# Minibinder variants against an LXG domain-containing protein

The target is an LXG domain-containing protein from Apilactobacillus.

Target sequence: MKKNKMAIYAPFLSDLITNTNKVGEEMSHDYDPLEEAVANNDYTSIDLTSTKDTFQKGTDKYKEFLSQLDNVQVPAKELGRHSILKEAYADYVKGCQDMVDSIKADTIEADAFNEAGKLQQDSIERVFKTAQKIMMSM

Starting binder: SVKEETLKLYDQLWDIKDAIKNGTADAEEAKRKLKVIKKGIAEVAKRTDNKDLIKLLNLIADNIQKFLDSGGDIKKHSGNPIPLGV

Predicted starting complex, target first:
Amino acid sequence: MKKNKMAIYAPFLSDLITNTNKVGEEMSHDYDPLEEAVANNDYTSIDLTSTKDTFQKGTDKYKEFLSQLDNVQVPAKELGRHSILKEAYADYVKGCQDMVDSIKADTIEADAFNEAGKLQQDSIERVFKTAQKIMMSM
Amino acid sequence: SVKEETLKLYDQLWDIKDAIKNGTADAEEAKRKLKVIKKGIAEVAKRTDNKDLIKLLNLIADNIQKFLDSGGDIKKHSGNPIPLGV
């Protein structure tokens, strides 16, 4: 019985991390020029509407992954770490949504953008570190 | 053990990522350490039959290789909050 939950949870967790990384790779091409534009306060070469849409689509995928974390069967010994993982992932989703929200029709709100970026970076580190700890405890 | 060795490799990797993030990393030293870490990850992957751990280890090794293939541009990777592995 306990081994059956672990047999489901381990591949779920591995797939979650893999899929999270894949969505990030798909968006990385849009992020680097956007960061430069914010630093220079110059958006003349950036399609902000298209970029916002791309980031919203990626954020929506991350929201689906967060929903999967809420619904997965968790082995009893991993309940504490899984709770930490869910909280970190929720923070990452919030950071992603805050970044999308900082993108306006003709400008980006620089302080909001930078705060969202820091939240994303700090929270995704906690996601990966916690997932690694869970995988090693099994 | 595989568990102890894997945790050491993770700690070393996160130390390098932290140094890149805070601007204290020497570019050539970081590349050299990442090559050693990638090799260690590959060796651990051969010594376990845990398929889900192997998949995660291979993902990390692939992302290290992507960073090395990009020329190891520390600035490009240090500011990007989107998860790229390394």

All structures and effects on binding described here are computed, not measured.

## D52→K and P83→L

Problem: Binder D52, in helix 3, rests against target A10, P11 and M135, and its backbone hydrogen-bonds to S14. Binder loop residue P83 grazes target N21 and E25. What do lysine and leucine do here?

Solution: The variant is predicted to weaken binding greatly, so the start remains the running best. No reliable bound arrangement emerges, leaving no contacts to interpret. Charge reversal at 52 and loss of proline's rigidity are both possible causes.

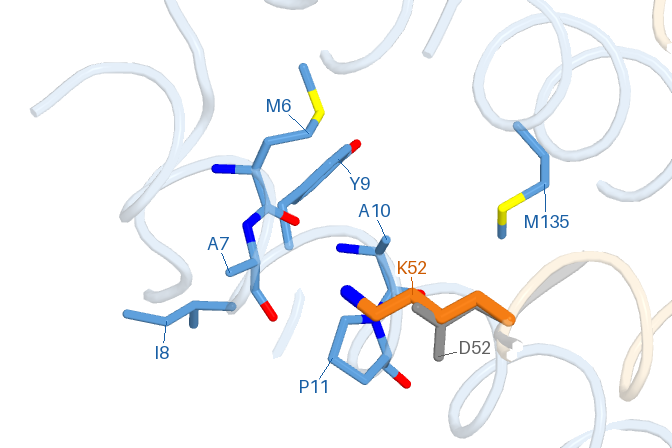
D52→K overlaid on the earlier pose near target A10, P11 and M135, with the old side chain gray, the new one orange and target residues blue. Each close-up shows one of several predicted models, with close polar atoms joined by dashes; some don't hold up in repeat predictions, and the text doesn't count them.

## I82→Y

Problem: Binder loop residue I82 makes no lasting contact with the target. How does tyrosine compare?

Solution: It outperforms isoleucine in silico and joins the running best. Y82 nestles among target M27, S28, Y31, F55 and Q120, hydrogen-bonding to Q120 and, through its backbone, to S28. Binder N80 also gains hydrogen bonds to target S28. A large ring with a polar tip probably suits this partly greasy, partly polar site and anchors the loop.

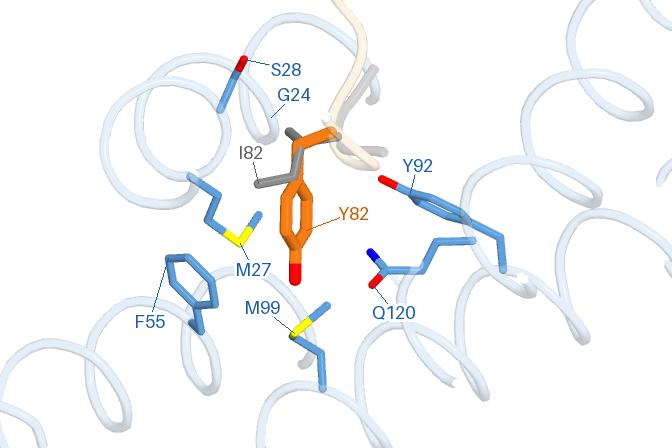
I82→Y with target M27, S28, F55 and Q120.

## Y10→F and I60→F

Problem: Binder Y10, in helix 1, lies against target Q132 and M136, while binder I60, in helix 3, only brushes Q132. What if both become phenylalanine?

Solution: The pair is predicted to improve binding greatly, and both are carried forward. Each ring reaches target F128, and F10 retains the old contacts. Binder K17 gains a salt bridge to target E125, while binder K21 loses one to target D122. Aromatic clustering around F128 is the likely benefit, though neither mutation can be credited alone.

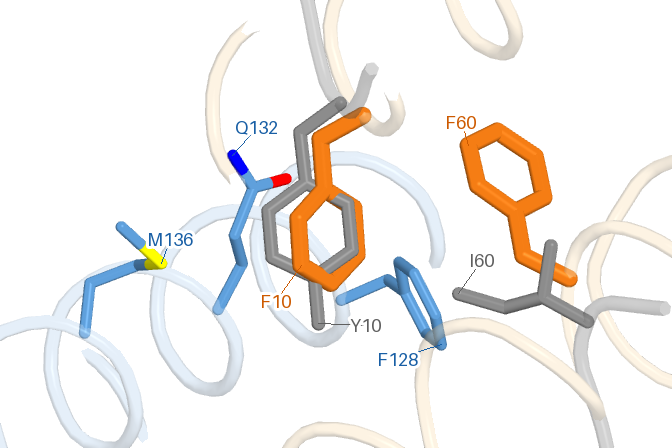
Y10→F and I60→F with target F128, Q132 and M136.

## S78→K

Problem: Binder loop residue S78 hydrogen-bonds to target E35 and, through its backbone, to Q121. What does lysine change?

Solution: Predicted binding is about the same, and the running best keeps serine. K78 holds the backbone bond but forms no salt bridge in place of the bond to E35, which therefore seems to contribute little.

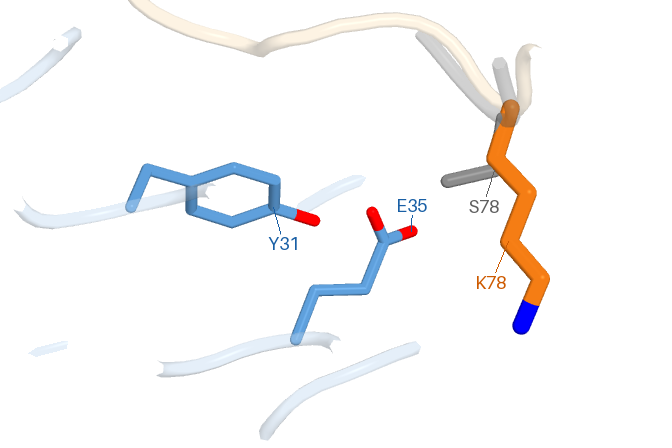
S78→K near target Y31 and E35.

## F10→M and K66→A

Problem: Binder F10 touches target F128, Q132 and M136, and binder K66, in helix 3, forms a salt bridge with target E25. How do methionine and alanine fare?

Solution: The variant underperforms in silico and is set aside. M10 keeps Q132 and M136 but misses F128, A66 cannot pair with E25, and binder N80 loses its hydrogen bonds to target S28. Lost ring packing, lost polar contacts or both may be responsible.

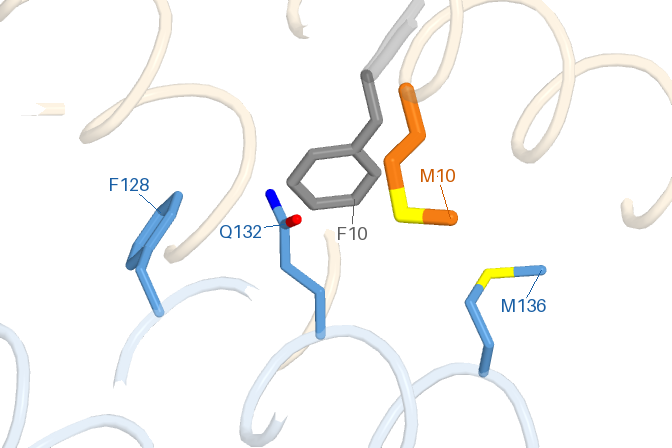
F10→M with target F128, Q132 and M136.

## K66→R

Problem: Binder K66 pairs with target E25. Does it matter if arginine supplies the charge?

Solution: The calculation has no clear preference, so lysine stays. R66 makes the same salt bridge, suggesting that either long, positive side chain serves.

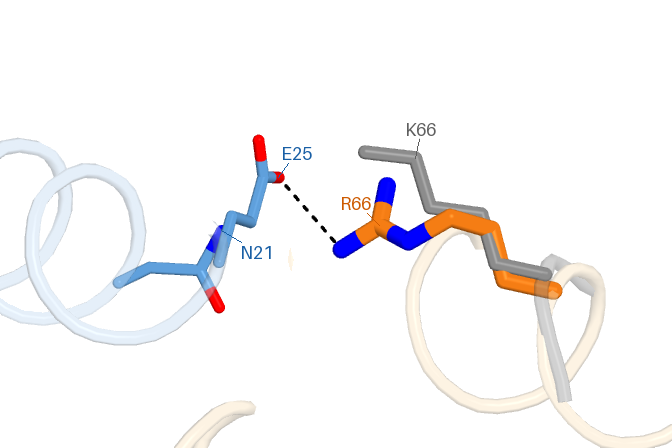
K66→R beside target N21 and E25.

## F10→W and L56→A

Problem: Binder F10 meets target F128, Q132 and M136. Binder L56, in helix 3, sits among target S14, F128, A131 and M135. What follows from enlarging the first and shrinking the second?

Solution: The variant is strongly disfavored by the calculation, and the running best stands. W10 keeps phenylalanine's partners, but A56 reaches only M135, and binder K3 lets go of target M136. A hydrophobic gap at 56 is a plausible cause, although tryptophan's bulk may also contribute.

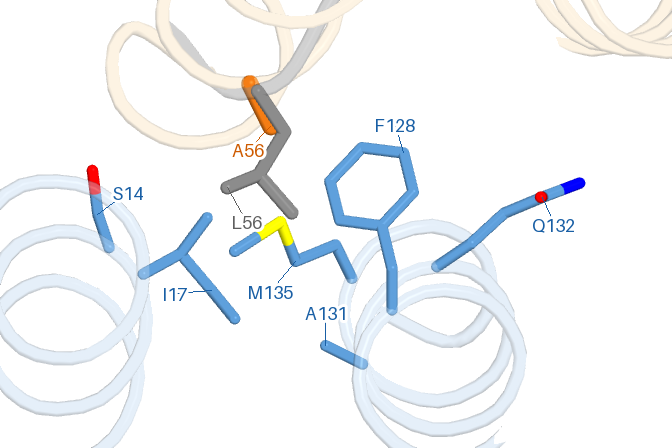
L56→A with target S14, F128, A131 and M135.

## T6→S

Problem: Binder T6, in helix 1, leans on target M136. What is the effect of removing its methyl group?

Solution: Predicted binding hardly moves, and threonine is retained. S6 still touches M136, so the methyl group appears dispensable.

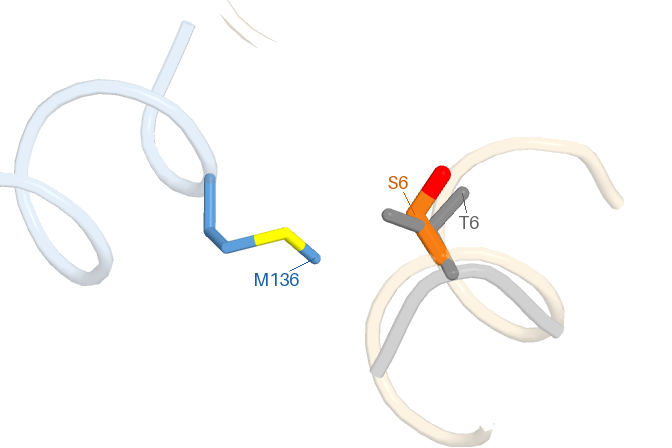
T6→S next to target M136.

## F60→L and Y82→L

Problem: Binder F60 contacts target F128. Binder Y82 lies among target G24, M27, S28, Y31 and F55 and hydrogen-bonds to Q120. What happens with leucine at both positions?

Solution: The pair is predicted to impair binding severely and is dropped. The binder shifts on the target: L60 only skims Q132, and L82 leaves the tyrosine's site for F128. Leucine probably lacks the reach and flat surface of these rings, though the cost cannot be divided between the mutations.

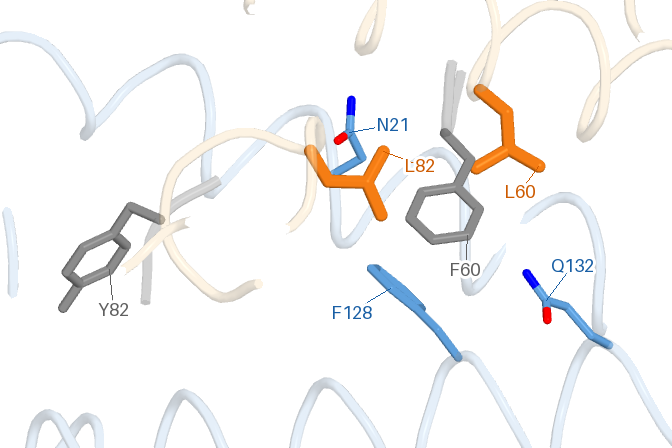
Y82→L and F60→L near target N21, F128 and Q132, with the old binder overlaid on the new pose.

## N63→T

Problem: Binder N63, in helix 3, hydrogen-bonds to target N21. How does threonine perform?

Solution: It comes out roughly level in silico, and asparagine stays. The shorter T63 loses the bond and scarcely reaches N21. That bond may be worth little because water can satisfy the same groups.

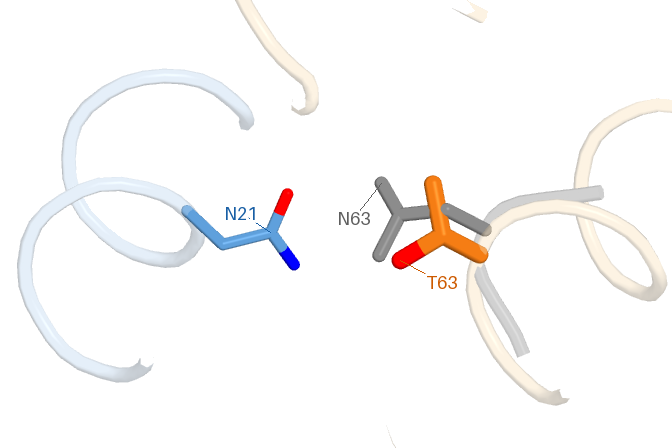
N63→T beside target N21.

## G79→R

Problem: The backbone of binder loop residue G79 hydrogen-bonds to target Q121. What does adding an arginine side chain do?

Solution: Predicted binding is essentially unchanged, as is the running best. R79 merely grazes Q121, and binder Y82 loses its hydrogen bond to target Q120. The loop seems able to give up some polar contacts while Y82 keeps most of its packing.

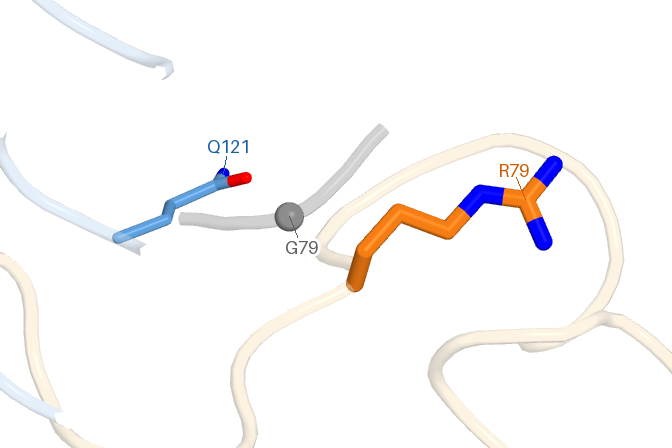
G79→R beside target Q121.

## L59→R and P81→R

Problem: Binder L59, in helix 3, covers target I17 and N21, and binder loop residue P81 rests on target Y31 and Q120. How do two arginines compare?

Solution: They are predicted to weaken binding, and neither is kept. R59 forms a salt bridge with target E25 and R81 with target D32, but their packing against I17, Y31 and Q120 is gone. The new charge pairs probably fail to repay the loss of snug packing and loop stiffness.

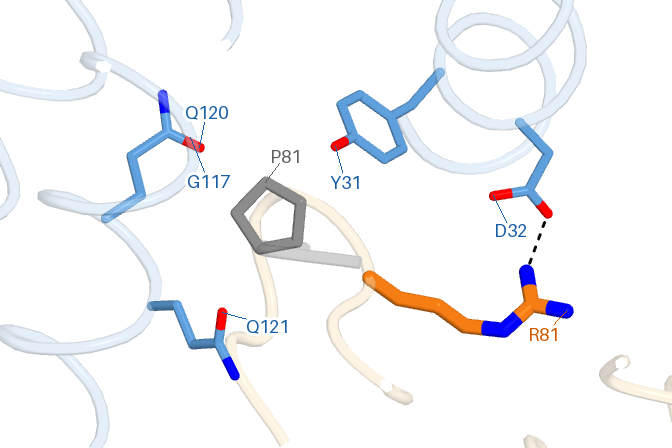
P81→R with target Y31, D32 and Q120.

## F10→L and N63→H

Problem: Binder F10 lies against target F128, Q132 and M136, and binder N63 bonds to target N21. What results from leucine and histidine?

Solution: The variant is disfavored by the calculation and is not carried forward. L10 retains only Q132, and H63 hardly meets N21. Since N63→T gives up the same bond without clear cost, suspicion falls on the missing ring at 10, although histidine is not tested alone.

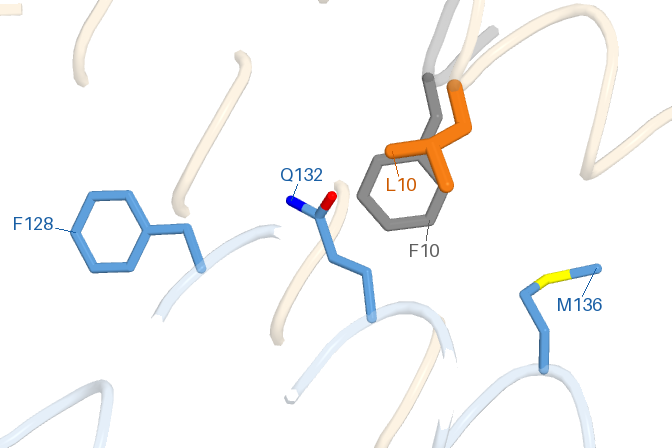
F10→L with target F128, Q132 and M136.

## P83→N and L84→S

Problem: In the binder's loop, P83 touches target N21, G24 and S28, and its neighbor L84 touches target N21, I124 and F128. What if both become small and polar?

Solution: The variant about matches the running best in silico and does not replace it. Both new side chains make only glancing contacts, so close packing at these positions appears to matter little.

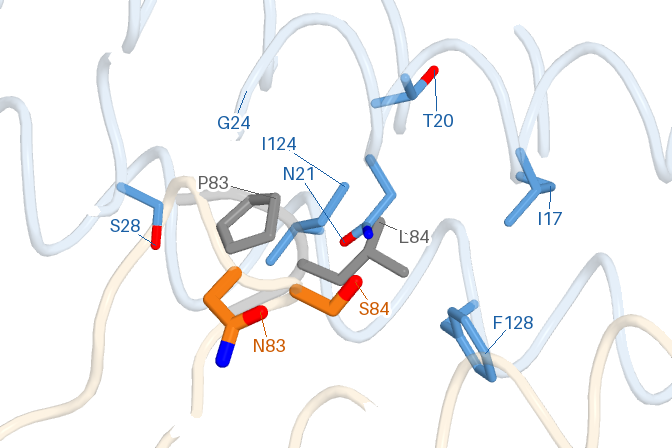
L84→S and P83→N with target N21, G24, S28, I124 and F128.

## S78→G

Problem: Binder S78 bonds to target E35 by its side chain and to target Q121 by its backbone. What happens without the side chain?

Solution: No appreciable change in binding is predicted, and serine remains. The G78 backbone now bonds to E35. Together with S78→K, this suggests a tolerant position.

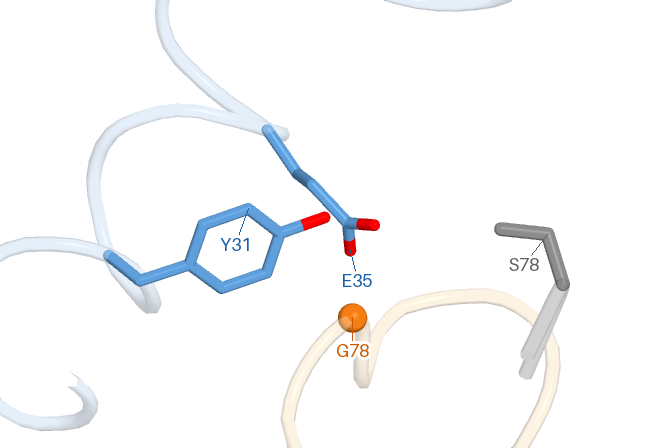
S78→G near target Y31 and E35, with the old binder overlaid on the new pose.

## L53→A and G72→K

Problem: Binder L53, in helix 3, presses on target M135 and M136, while binder loop residue G72 has no stable partner on the target. How do alanine and lysine fare?

Solution: The pair is predicted to strengthen binding, giving a new running best. A53 only brushes the methionines, but binder L7 now meets target M136, and K72 forms a salt bridge with target D32. The gain could come from that bridge, from helix 1 settling against M136, or from both.

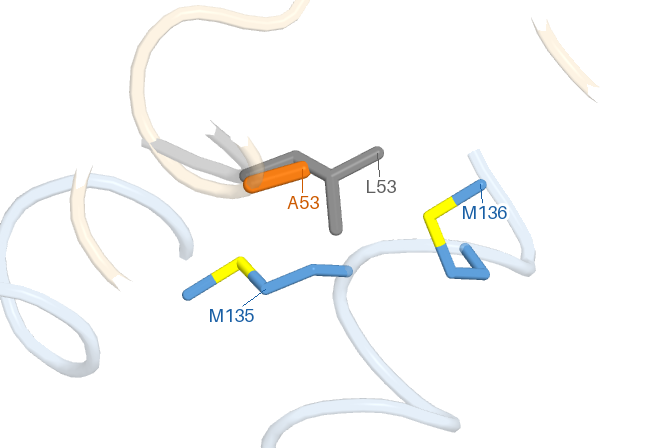
L53→A with target M135 and M136.

## L84→Y

Problem: Binder L84 now contacts target I124 and F128. What does the larger tyrosine do?

Solution: The calculation rates the two about equally, so leucine stays. Y84 adds contacts with target I17, T20 and N21, including a hydrogen bond to the I17 backbone. Meanwhile binder L56 loses target M135, and binder K66 its bridge to target E25. Gains and losses may cancel.

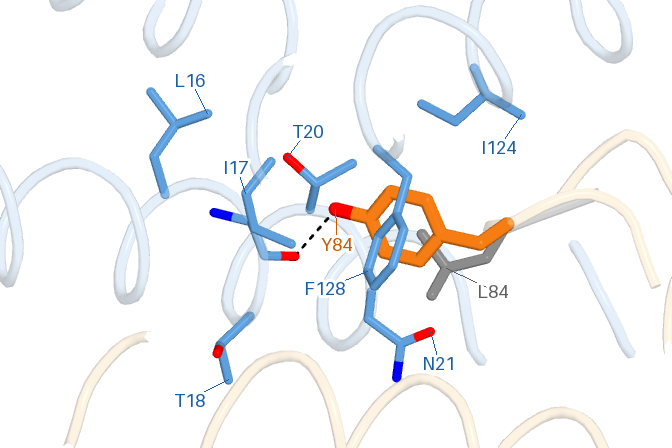
L84→Y with target I17, T20, N21, I124 and F128.

## L59→F

Problem: Binder L59 sits against target I17 and N21. How does phenylalanine compare?

Solution: It underperforms in silico, and leucine is kept. F59 has the same partners, but binder L56 loses target I17 and F128, and binder K17 loses its bridge to target E125. The bulkier ring probably disturbs the fit of its neighbors.

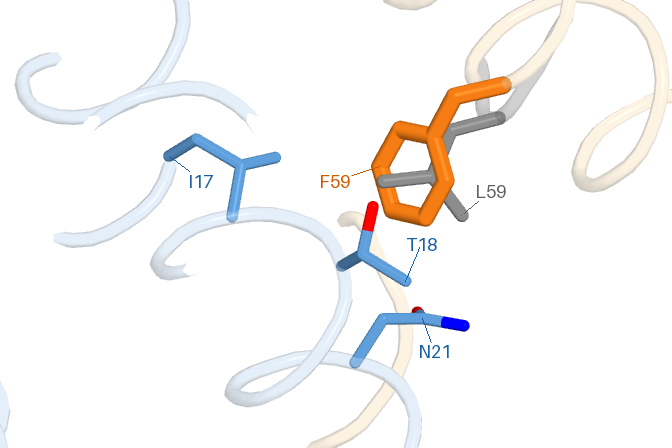
L59→F with target I17, T18 and N21.

## The overall best design

The best design carries Y10→F, L53→A, I60→F, G72→K and I82→Y, and it far outperforms the start in silico.

Final binder: SVKEETLKLFDQLWDIKDAIKNGTADAEEAKRKLKVIKKGIAEVAKRTDNKDAIKLLNLFADNIQKFLDSGKDIKKHSGNPYPLGV

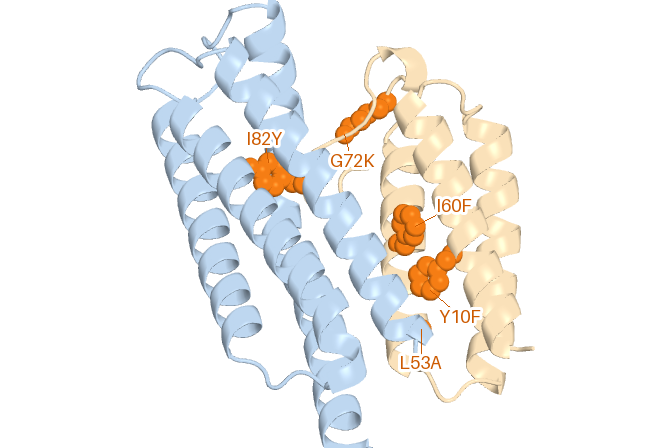
The final complex, with the target pale blue, the binder pale orange and side chains that differ from the start as orange spheres.

## What this target wants from a binder

The predictions favor aromatic side chains at two sites. Phenylalanines at binder positions 10 and 60 gather around target F128, while tyrosine at 82 fills the site lined by target M27, S28, Y31, F55 and Q120. Only the tyrosine's benefit is isolated by a single mutation. The favored designs also keep leucine at 56 and 59, near target I17, and proline at 81, against target Y31.

Around this core, positive binder residues at 17, 21, 55, 66 and 72 meet target E125, D15, E25 and D32, with lysine or arginine serving at 66. Alanine at 53 is favored in combination with lysine at 72. Binder positions 6, 78, 79, 83 and 84 tolerate the mutations tried, apart from P83→L, whose effect cannot be separated from D52→K. Position 63 accepts threonine.

The predictions argue against phenylalanine's extra bulk at 59. On the evidence of paired mutations, they also discourage replacing the key rings with aliphatic side chains, shrinking L56, reversing the charge at 52, and trading the packing at 59 and 81 for salt bridges.